Nanobody design against a bacterial winged helix-turn-helix transcriptional regulator

The starting design is a nanobody (VHH) that rests all three CDR loops and part of its framework against the target, a bacterial winged helix-turn-helix transcriptional regulator. Every structure and outcome here is a computed view of the interface, and none is a laboratory measurement.

Target sequence: MFERCLYFNSNALVRKVNQTWKQAFKEVGLSPSHAYLLRLVIATPGLSQQMIADELNLEKSTVTRFIDKMEGEGYLTREILSNRQTREHNIYPTDKALALSDKLEAIGDRLYADMLNAVGDDDLKQLVSALRQTSEKF

Starting nanobody: QVQLVESGGGLVRPGGSLRLSCAASGSVGRIYSWGWYRQAPGKQRELVARITLIGITNYADSVKGRFTISRDNAKNAVYLQMNSLKPEDTAVYYCNALIYQGSFEDYWGQGTQVTVSS

Structure prediction before any mutation:
Amino acid sequence: MFERCLYFNSNALVRKVNQTWKQAFKEVGLSPSHAYLLRLVIATPGLSQQMIADELNLEKSTVTRFIDKMEGEGYLTREILSNRQTREHNIYPTDKALALSDKLEAIGDRLYADMLNAVGDDDLKQLVSALRQTSEKF
Amino acid sequence: QVQLVESGGGLVRPGGSLRLSCAASGSVGRIYSWGWYRQAPGKQRELVARITLIGITNYADSVKGRFTISRDNAKNAVYLQMNSLKPEDTAVYYCNALIYQGSFEDYWGQGTQVTVSS
């Protein structure tokens, strides 16, 4: 009935993707959103909250809440390194987060492999490219 | 012990180009990011460009479109291609690296002078 509607189809897909990602990240006790924040910060320590917001395509207030949560759980810390020239707080992973890094990446790799098997390499690449290009038009 | 060695500075006319290089030597842990900073006489040191391990870049507004940062992980090196140079770009340019060796620490090079004048 709503086969042409972008709003209907994108939300239906997102619900299924979210369910799959939530299940996958249950083994580490993290939401997909928090897991992706940690993966970014582990790969790129020392980003400001605004830089993280830009990279994740999120509002800064949302990123602040995620960082507060992850700091409270011992995964992230806000720091000004003593030998840096800037005075802004930057976001760093703790040893707890660094110890989880291999498992987080393995879950991500498994999810990507599952999507390749379910959708096909060419179709998945085309779908992701179209989503990114369409998102930029809004 | 990590040392950062910069090269490629010099004197150039307005509109010209320079390529700065920096390489890390010694027992290098994981280098998570590289940065180029600059300091003109009487001014505070400012970020020019930064590049992370996964290729995320950030540029000062004053250099966007003219400067390009890149890294070579195999050589533990970072580069700054500076095009369309202006007198306002005159400064000492410092290489910076964020390195994990049991903790995160910034390392700095000695600086290389870039002078843009006619």
């Amino acid at each position: 009935m709503f086969e042409r509607c972008l709003y209907f189809n994108s939300n239906a897909l997102v619900r299924k993707v979210n369910q799959t990602w939530k299940q996958a990240f249950k083994e580490v006790g993290l939401s997909p959103s928090h897991a992706y924040l940690l993966r970014l910060v582990i790969a790129t320590p020392g980003l400001s909250q605004q830089m993280i917001a830009d990279e994740l395509n999120l509002e800064k207030s949302t990123v602040t809440r995620f960082i507060d949560k992850m700091e409270g759980e011992g995964y992230l810390t806000r720091e000004i390194l003593s030998n840096r020239q800037t005075r802004e707080h930057n976001i760093y992973p703790t040893d707890k987060a660094l110890a989880l890094s291999d498992k987080l990446e393995a879950i991500g790799d498994r999810l990507y492999a599952d999507m390749l098997n379910a959708v096909g390499d060419d179709d998945l690449k085309q779908l992701v490219s179209a989503l990114r290009q369409t998102s930029e038009k809004f | 012990q990590v040392q950062l060695v910069e090269s490629g500075g010099g004197l150039v006319r307005p509109g010209g180009s320079l390529r700065l290089s920096c390489a890390a030597s010694g027992s290098v842990g994981r280098i998570y990011s590289w940065g180029w900073y600059r300091q003109a006489p009487g001014k505070q040191r400012e970020l020019v460009a930064r590049i992370t391990l996964i290729g995320i870049t950030n540029y000062a507004d004053s250099v966007k479109g003219r400067f390009t940062i890149s890294r070579d992980n195999a050589k533990n090196a970072v580069y700054l291609q500076m095009n369309s140079l202006k007198p306002e770009d005159t400064a000492v340019y410092y290489c910076n690296a964020l390195i994990y060796q049991g903790s995160f620490e910034d390392y700095w090079g000695q600086g290389t002078q870039v002078t843009v004048s006619s």

Residues are numbered sequentially along each chain, without an antibody numbering scheme. Binder L98 and F104 in CDR3 lie against target P45 and Y92, and binder Y32 in CDR1 also meets that proline. Binder Y100 hydrogen bonds to target D95 and touches the target's own L98. CDR2 reaches target A43, T44 and E55, while binder D106 forms a salt bridge with target R84. Each candidate is made from, and compared with, the best design so far, called the template.

The predicted grip of the I54R candidate on the target loosens. Binder I54 in CDR2 rests on target A43, and with arginine there the nanobody cannot be placed reliably. A long, charged side chain is probably a poor partner for alanine's methyl group.

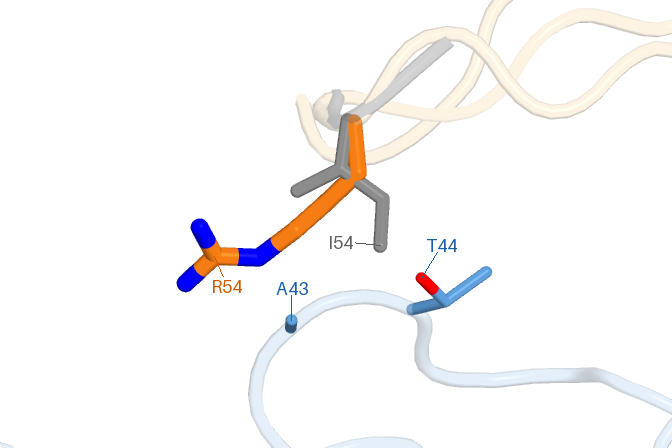
I54R overlaid on the template's pose near target A43 and T44, with the old side chain gray, the new one orange and target residues blue. These views use one predicted model apiece and draw its polar contacts as dashes; a bond that most other predictions lack is treated as absent in the text.

With E105Y present, the binder's hold is expected to weaken. Binder E105 in CDR3 only grazes target L81 and N83, and the tyrosine candidate has no dependable pose. Such faint contacts do not explain the loss.

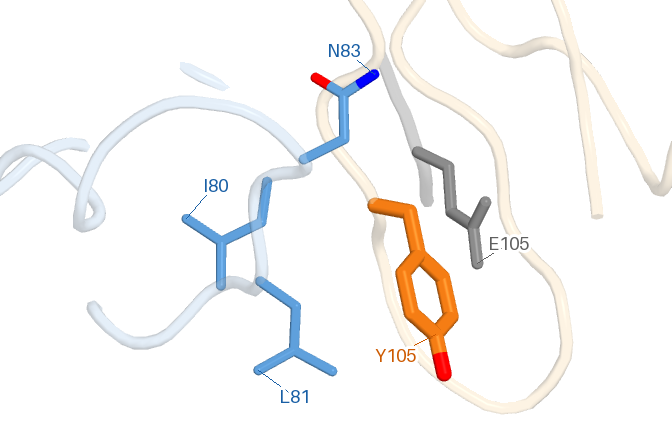
E105Y beside target I80, L81 and N83.

Here T52Y greatly raises predicted binding. In CDR2, threonine touches target T44, whereas tyrosine also reaches target L47 and M51 and hydrogen bonds to the backbone of G46. Binder I56 gains target L47 too. The ring's reach and its hydroxyl seem to outweigh lost contacts with target A43 and N83. This candidate becomes the template.

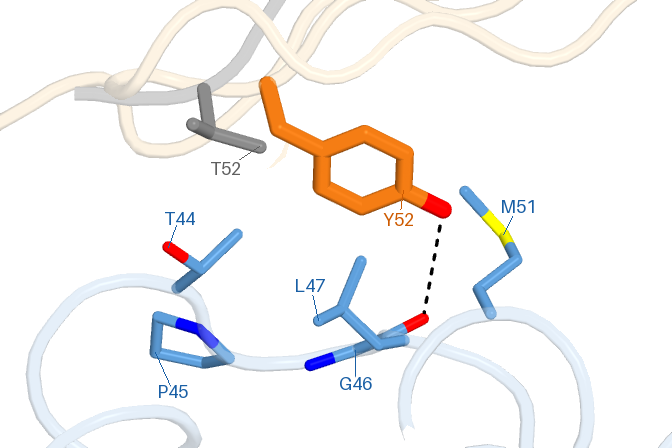
T52Y among target T44, G46, L47 and M51.

The L53W+D106M candidate is modelled to bind the target better. Binder L53 hardly reaches target A43, but tryptophan lies against target I42 and hydrogen bonds to the backbone of both residues. In CDR3, methionine trades the salt bridge with target R84 for nonpolar contact with L81. Binder Y52 also shifts from target L47 and M51 to P45. Neither edit can be credited alone, and both enter the template.

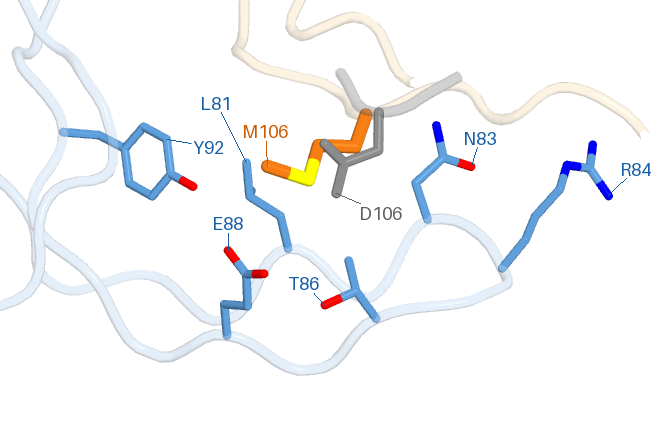
D106M with target L81, N83 and R84.

Calculations indicate that L98I strongly disfavors complex formation. Binder L98 spans target P45 and Y92, while isoleucine keeps only Y92, and binder Y32 and W53 each lose some packing. The two side chains are isomers, so the position appears sensitive to shape, including where the chain branches.

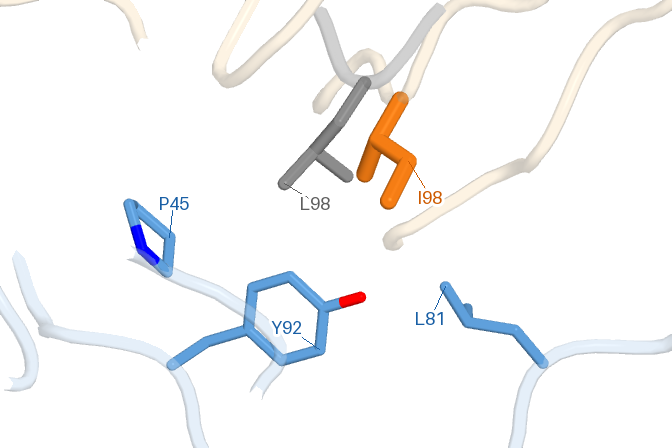
L98I near target P45, L81 and Y92.

The predicted effect of L98R on binding, judged against the template, is a large reduction. No reliable arrangement emerges once arginine replaces the leucine lying on target P45 and Y92. Burying a charge against those rings is likely to be costly.

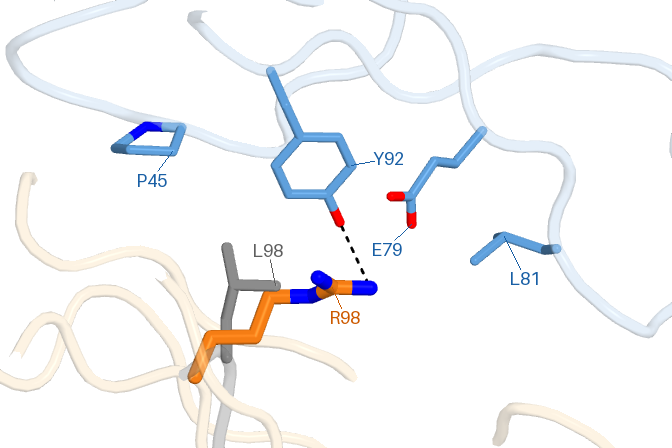
L98R with target P45, E79, L81 and Y92.

The modelled grip of W53A+F104I loosens sharply. Alanine lacks the tryptophan's bonds to the target backbone at I42 and A43. Isoleucine keeps target Y92 but gives up the phenylalanine's contacts with P45 and P93, and the whole pose shifts. Removing either aromatic side chain could account for the result.

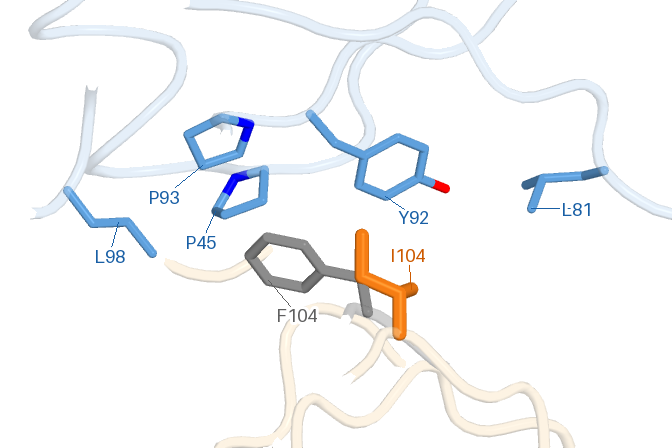
F104I beside target P45, Y92 and P93.

With W53D+G102N in place, the binder's hold is predicted to slacken greatly. Aspartate merely brushes target A43, losing the tryptophan's packing and hydrogen bonds. Binder position 102 has no stable target contact before or after, which points toward position 53, although replacing a glycine could also strain CDR3.

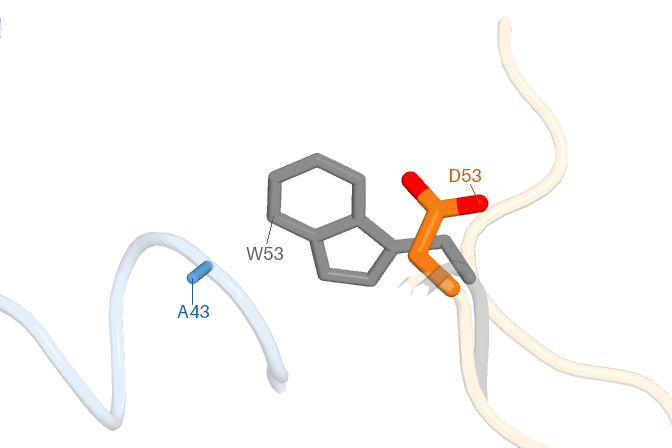
W53D near target A43, with the old binder overlaid on the new pose.

Here I54P+F104L lowers computed binding by a wide margin. In the template these positions cover target A43 and the P45, Y92 and P93 cluster, respectively, but the candidate's placement is uncertain. Proline may distort the CDR2 backbone, and leucine offers less flat surface than phenylalanine.

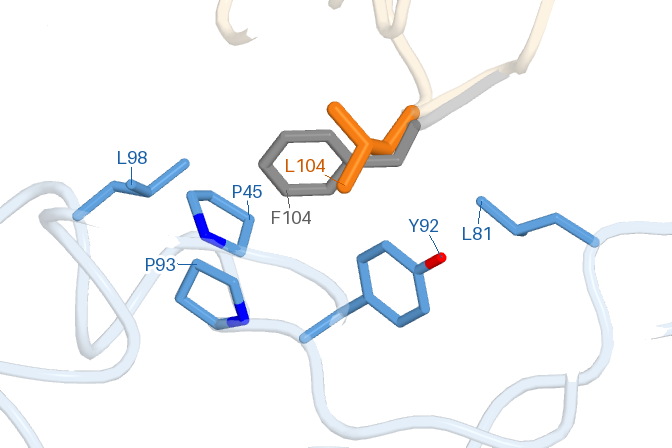
F104L overlaid on the template's pose near target P45, Y92 and P93.

The L98W+F104K candidate is expected to bind far worse. Both edits replace binder residues lying on target P45 and Y92, and no trustworthy pose results. Tryptophan may crowd the leucine's space, while lysine brings charge to a largely nonpolar patch.

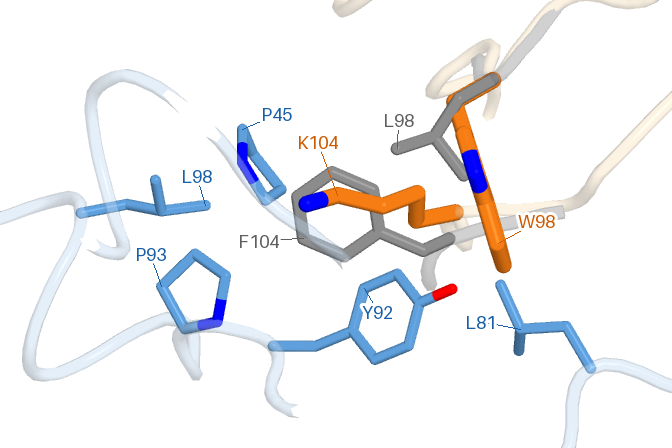
L98W+F104K overlaid on the template's pose near target P45, Y92 and P93.

Calculations indicate that Y52I+Y100K weighs heavily against complex formation. The edits remove one tyrosine from target T44 and P45 and another from target D95 and L98. Lysine could in principle pair with the aspartate, but the complex is too uncertain to show this or to separate the edits.

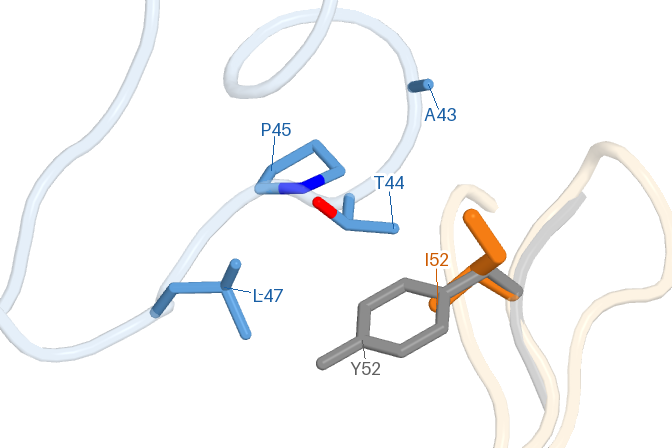
Y52I overlaid on the template's pose near target T44 and P45.

Against the template, the computed effect of F104W+E105Y on binding is an improvement. Tryptophan keeps target P45, Y92 and P93, adds I80, and hydrogen bonds to the P93 backbone, which phenylalanine's ring has no donor to do. Its main chain also pairs with that of target L81. Binder Y105 takes over packing against L81 from binder M106, where glutamate had no lasting contact.

Both edits join the template. E105Y alone was unfavorable in the starting design, so its effect may depend on its neighbors, or the tryptophan may be compensating for it.

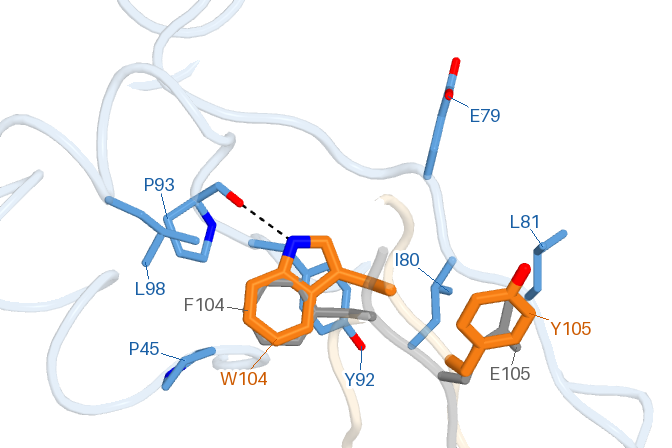
F104W+E105Y among target P45, I80, L81, Y92 and P93.

The predicted grip of Y32L+I56V weakens severely. Leucine in CDR1 still meets target P45 but no longer reaches target L98, and valine in CDR2 only skims target T44, where isoleucine sat firmly. Both side chains are shorter, so lost reach is a plausible cause.

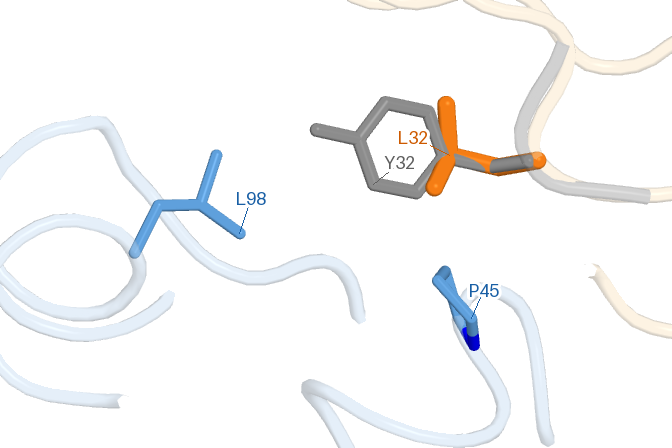
Y32L beside target P45 and L98.

When W53R+M106D is present, the binder's hold is expected to loosen. Arginine keeps none of the tryptophan's contacts with target I42 and A43. In this template binder M106 lies against target I80 and makes backbone hydrogen bonds along L81, S82 and N83, whereas aspartate scarcely meets that stretch. Restoring the original aspartate does not restore its salt bridge.

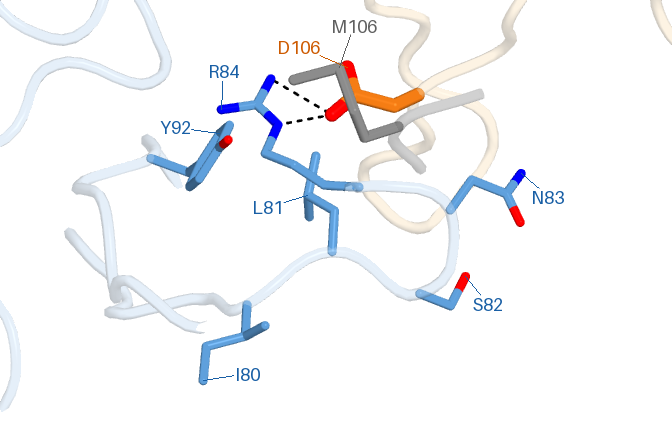
M106D along target I80, L81, S82, N83 and R84.

Here Y52H lowers modelled binding. Histidine keeps target T44 but exchanges P45 for L47, and neighboring binder W53 loses its bond to the target I42 backbone. New framework contacts with target Q85 and E88 do not make up the difference. The smaller ring may seat CDR2 less well.

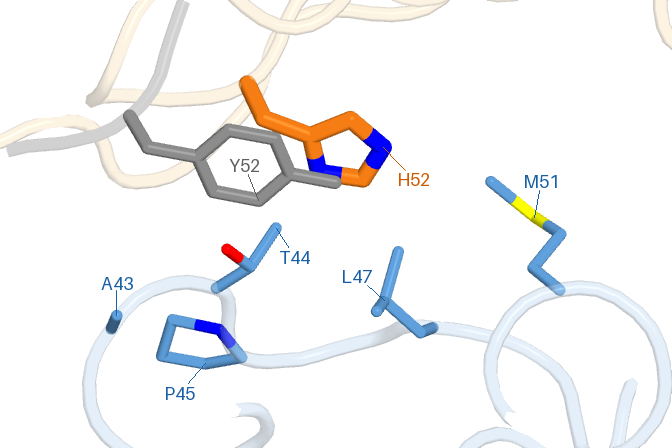
Y52H with target T44, P45 and L47.

The Y52R+Y107Q candidate is predicted to bind much worse. Arginine retains target T44 and hydrogen bonds to the P45 backbone, but loses the tyrosine's packing against that proline. In CDR3, glutamine gives up the contact between binder Y107 and target N83. Either lost ring could matter.

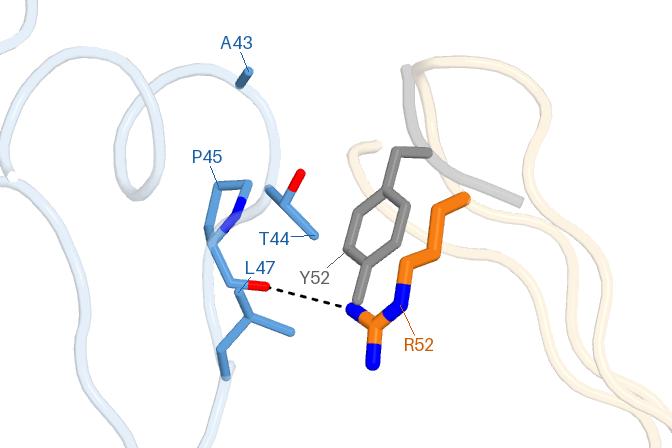
Y52R near target A43, T44, P45 and L47.

Calculations indicate that Y52Q strongly disfavors the complex. Glutamine makes only glancing contact with target P45, G46 and L47. Binder W53 loses its bonds to the target backbone, and binder I54 leaves target A43. This single edit suggests that the tyrosine helps position the rest of CDR2.

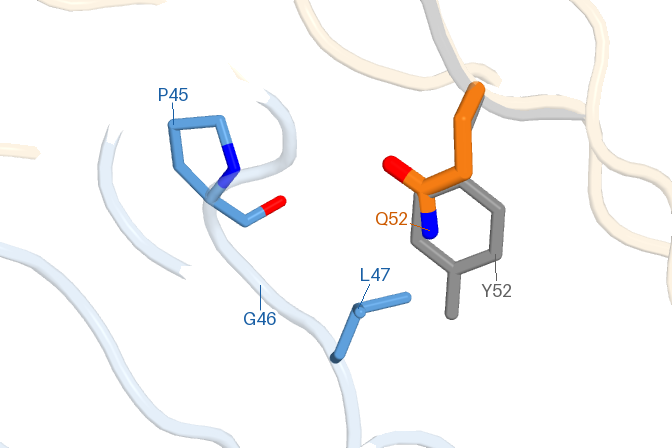
Y52Q near target P45, G46 and L47, with the old binder overlaid on the new pose.

Relative to the template, the predicted effect of L98F is a steep fall in binding. Phenylalanine keeps target Y92 and reaches G46 and I80, but leaves P45, while binder W53 loses its bonds to target I42 and A43. The extra bulk seems to gain local contacts at the expense of the fit of CDR2.

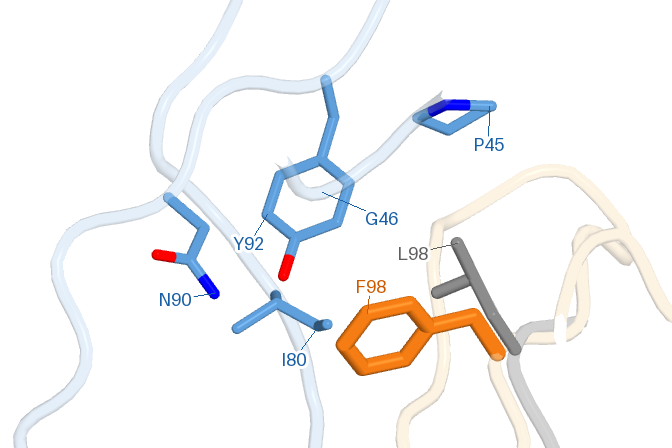
L98F among target P45, G46, I80 and Y92.

The best design overall carries T52Y+L53W+F104W+E105Y+D106M. Its interface is modelled with confidence, and it is predicted to bind far better than the starting design.

Final nanobody: QVQLVESGGGLVRPGGSLRLSCAASGSVGRIYSWGWYRQAPGKQRELVARIYWIGITNYADSVKGRFTISRDNAKNAVYLQMNSLKPEDTAVYYCNALIYQGSWYMYWGQGTQVTVSS

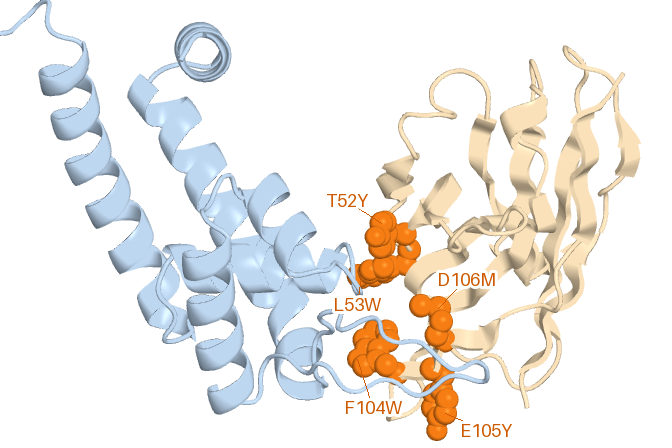
The whole final complex, with the target pale blue, the binder pale orange and side chains that differ from the start as orange spheres.

The predictions favor a binder that surrounds target P45 and Y92 with well-fitted nonpolar and aromatic side chains. The clearest preferences, each isolated by single edits, are tyrosine at binder position 52, against target T44 and P45, and leucine at binder position 98, spanning target P45 and Y92.

Evidence from paired edits favors tryptophan at binder positions 53 and 104, where it combines broad packing with hydrogen bonding to the target backbone. It also supports binder Y105 and M106, alongside W104, on the target stretch from I80 to N83. Binder Y32, I54, I56, Y100 and Y107 are worth keeping, though most were changed only in combination.

The predictions disfavor introducing charge at the packing positions, shortening the aromatic side chains, and altering the shape or bulk of binder L98. New contacts, even hydrogen bonds or salt bridges, appear to be a poor trade when they draw the binder off target P45 or unseat CDR2 from target I42 and A43.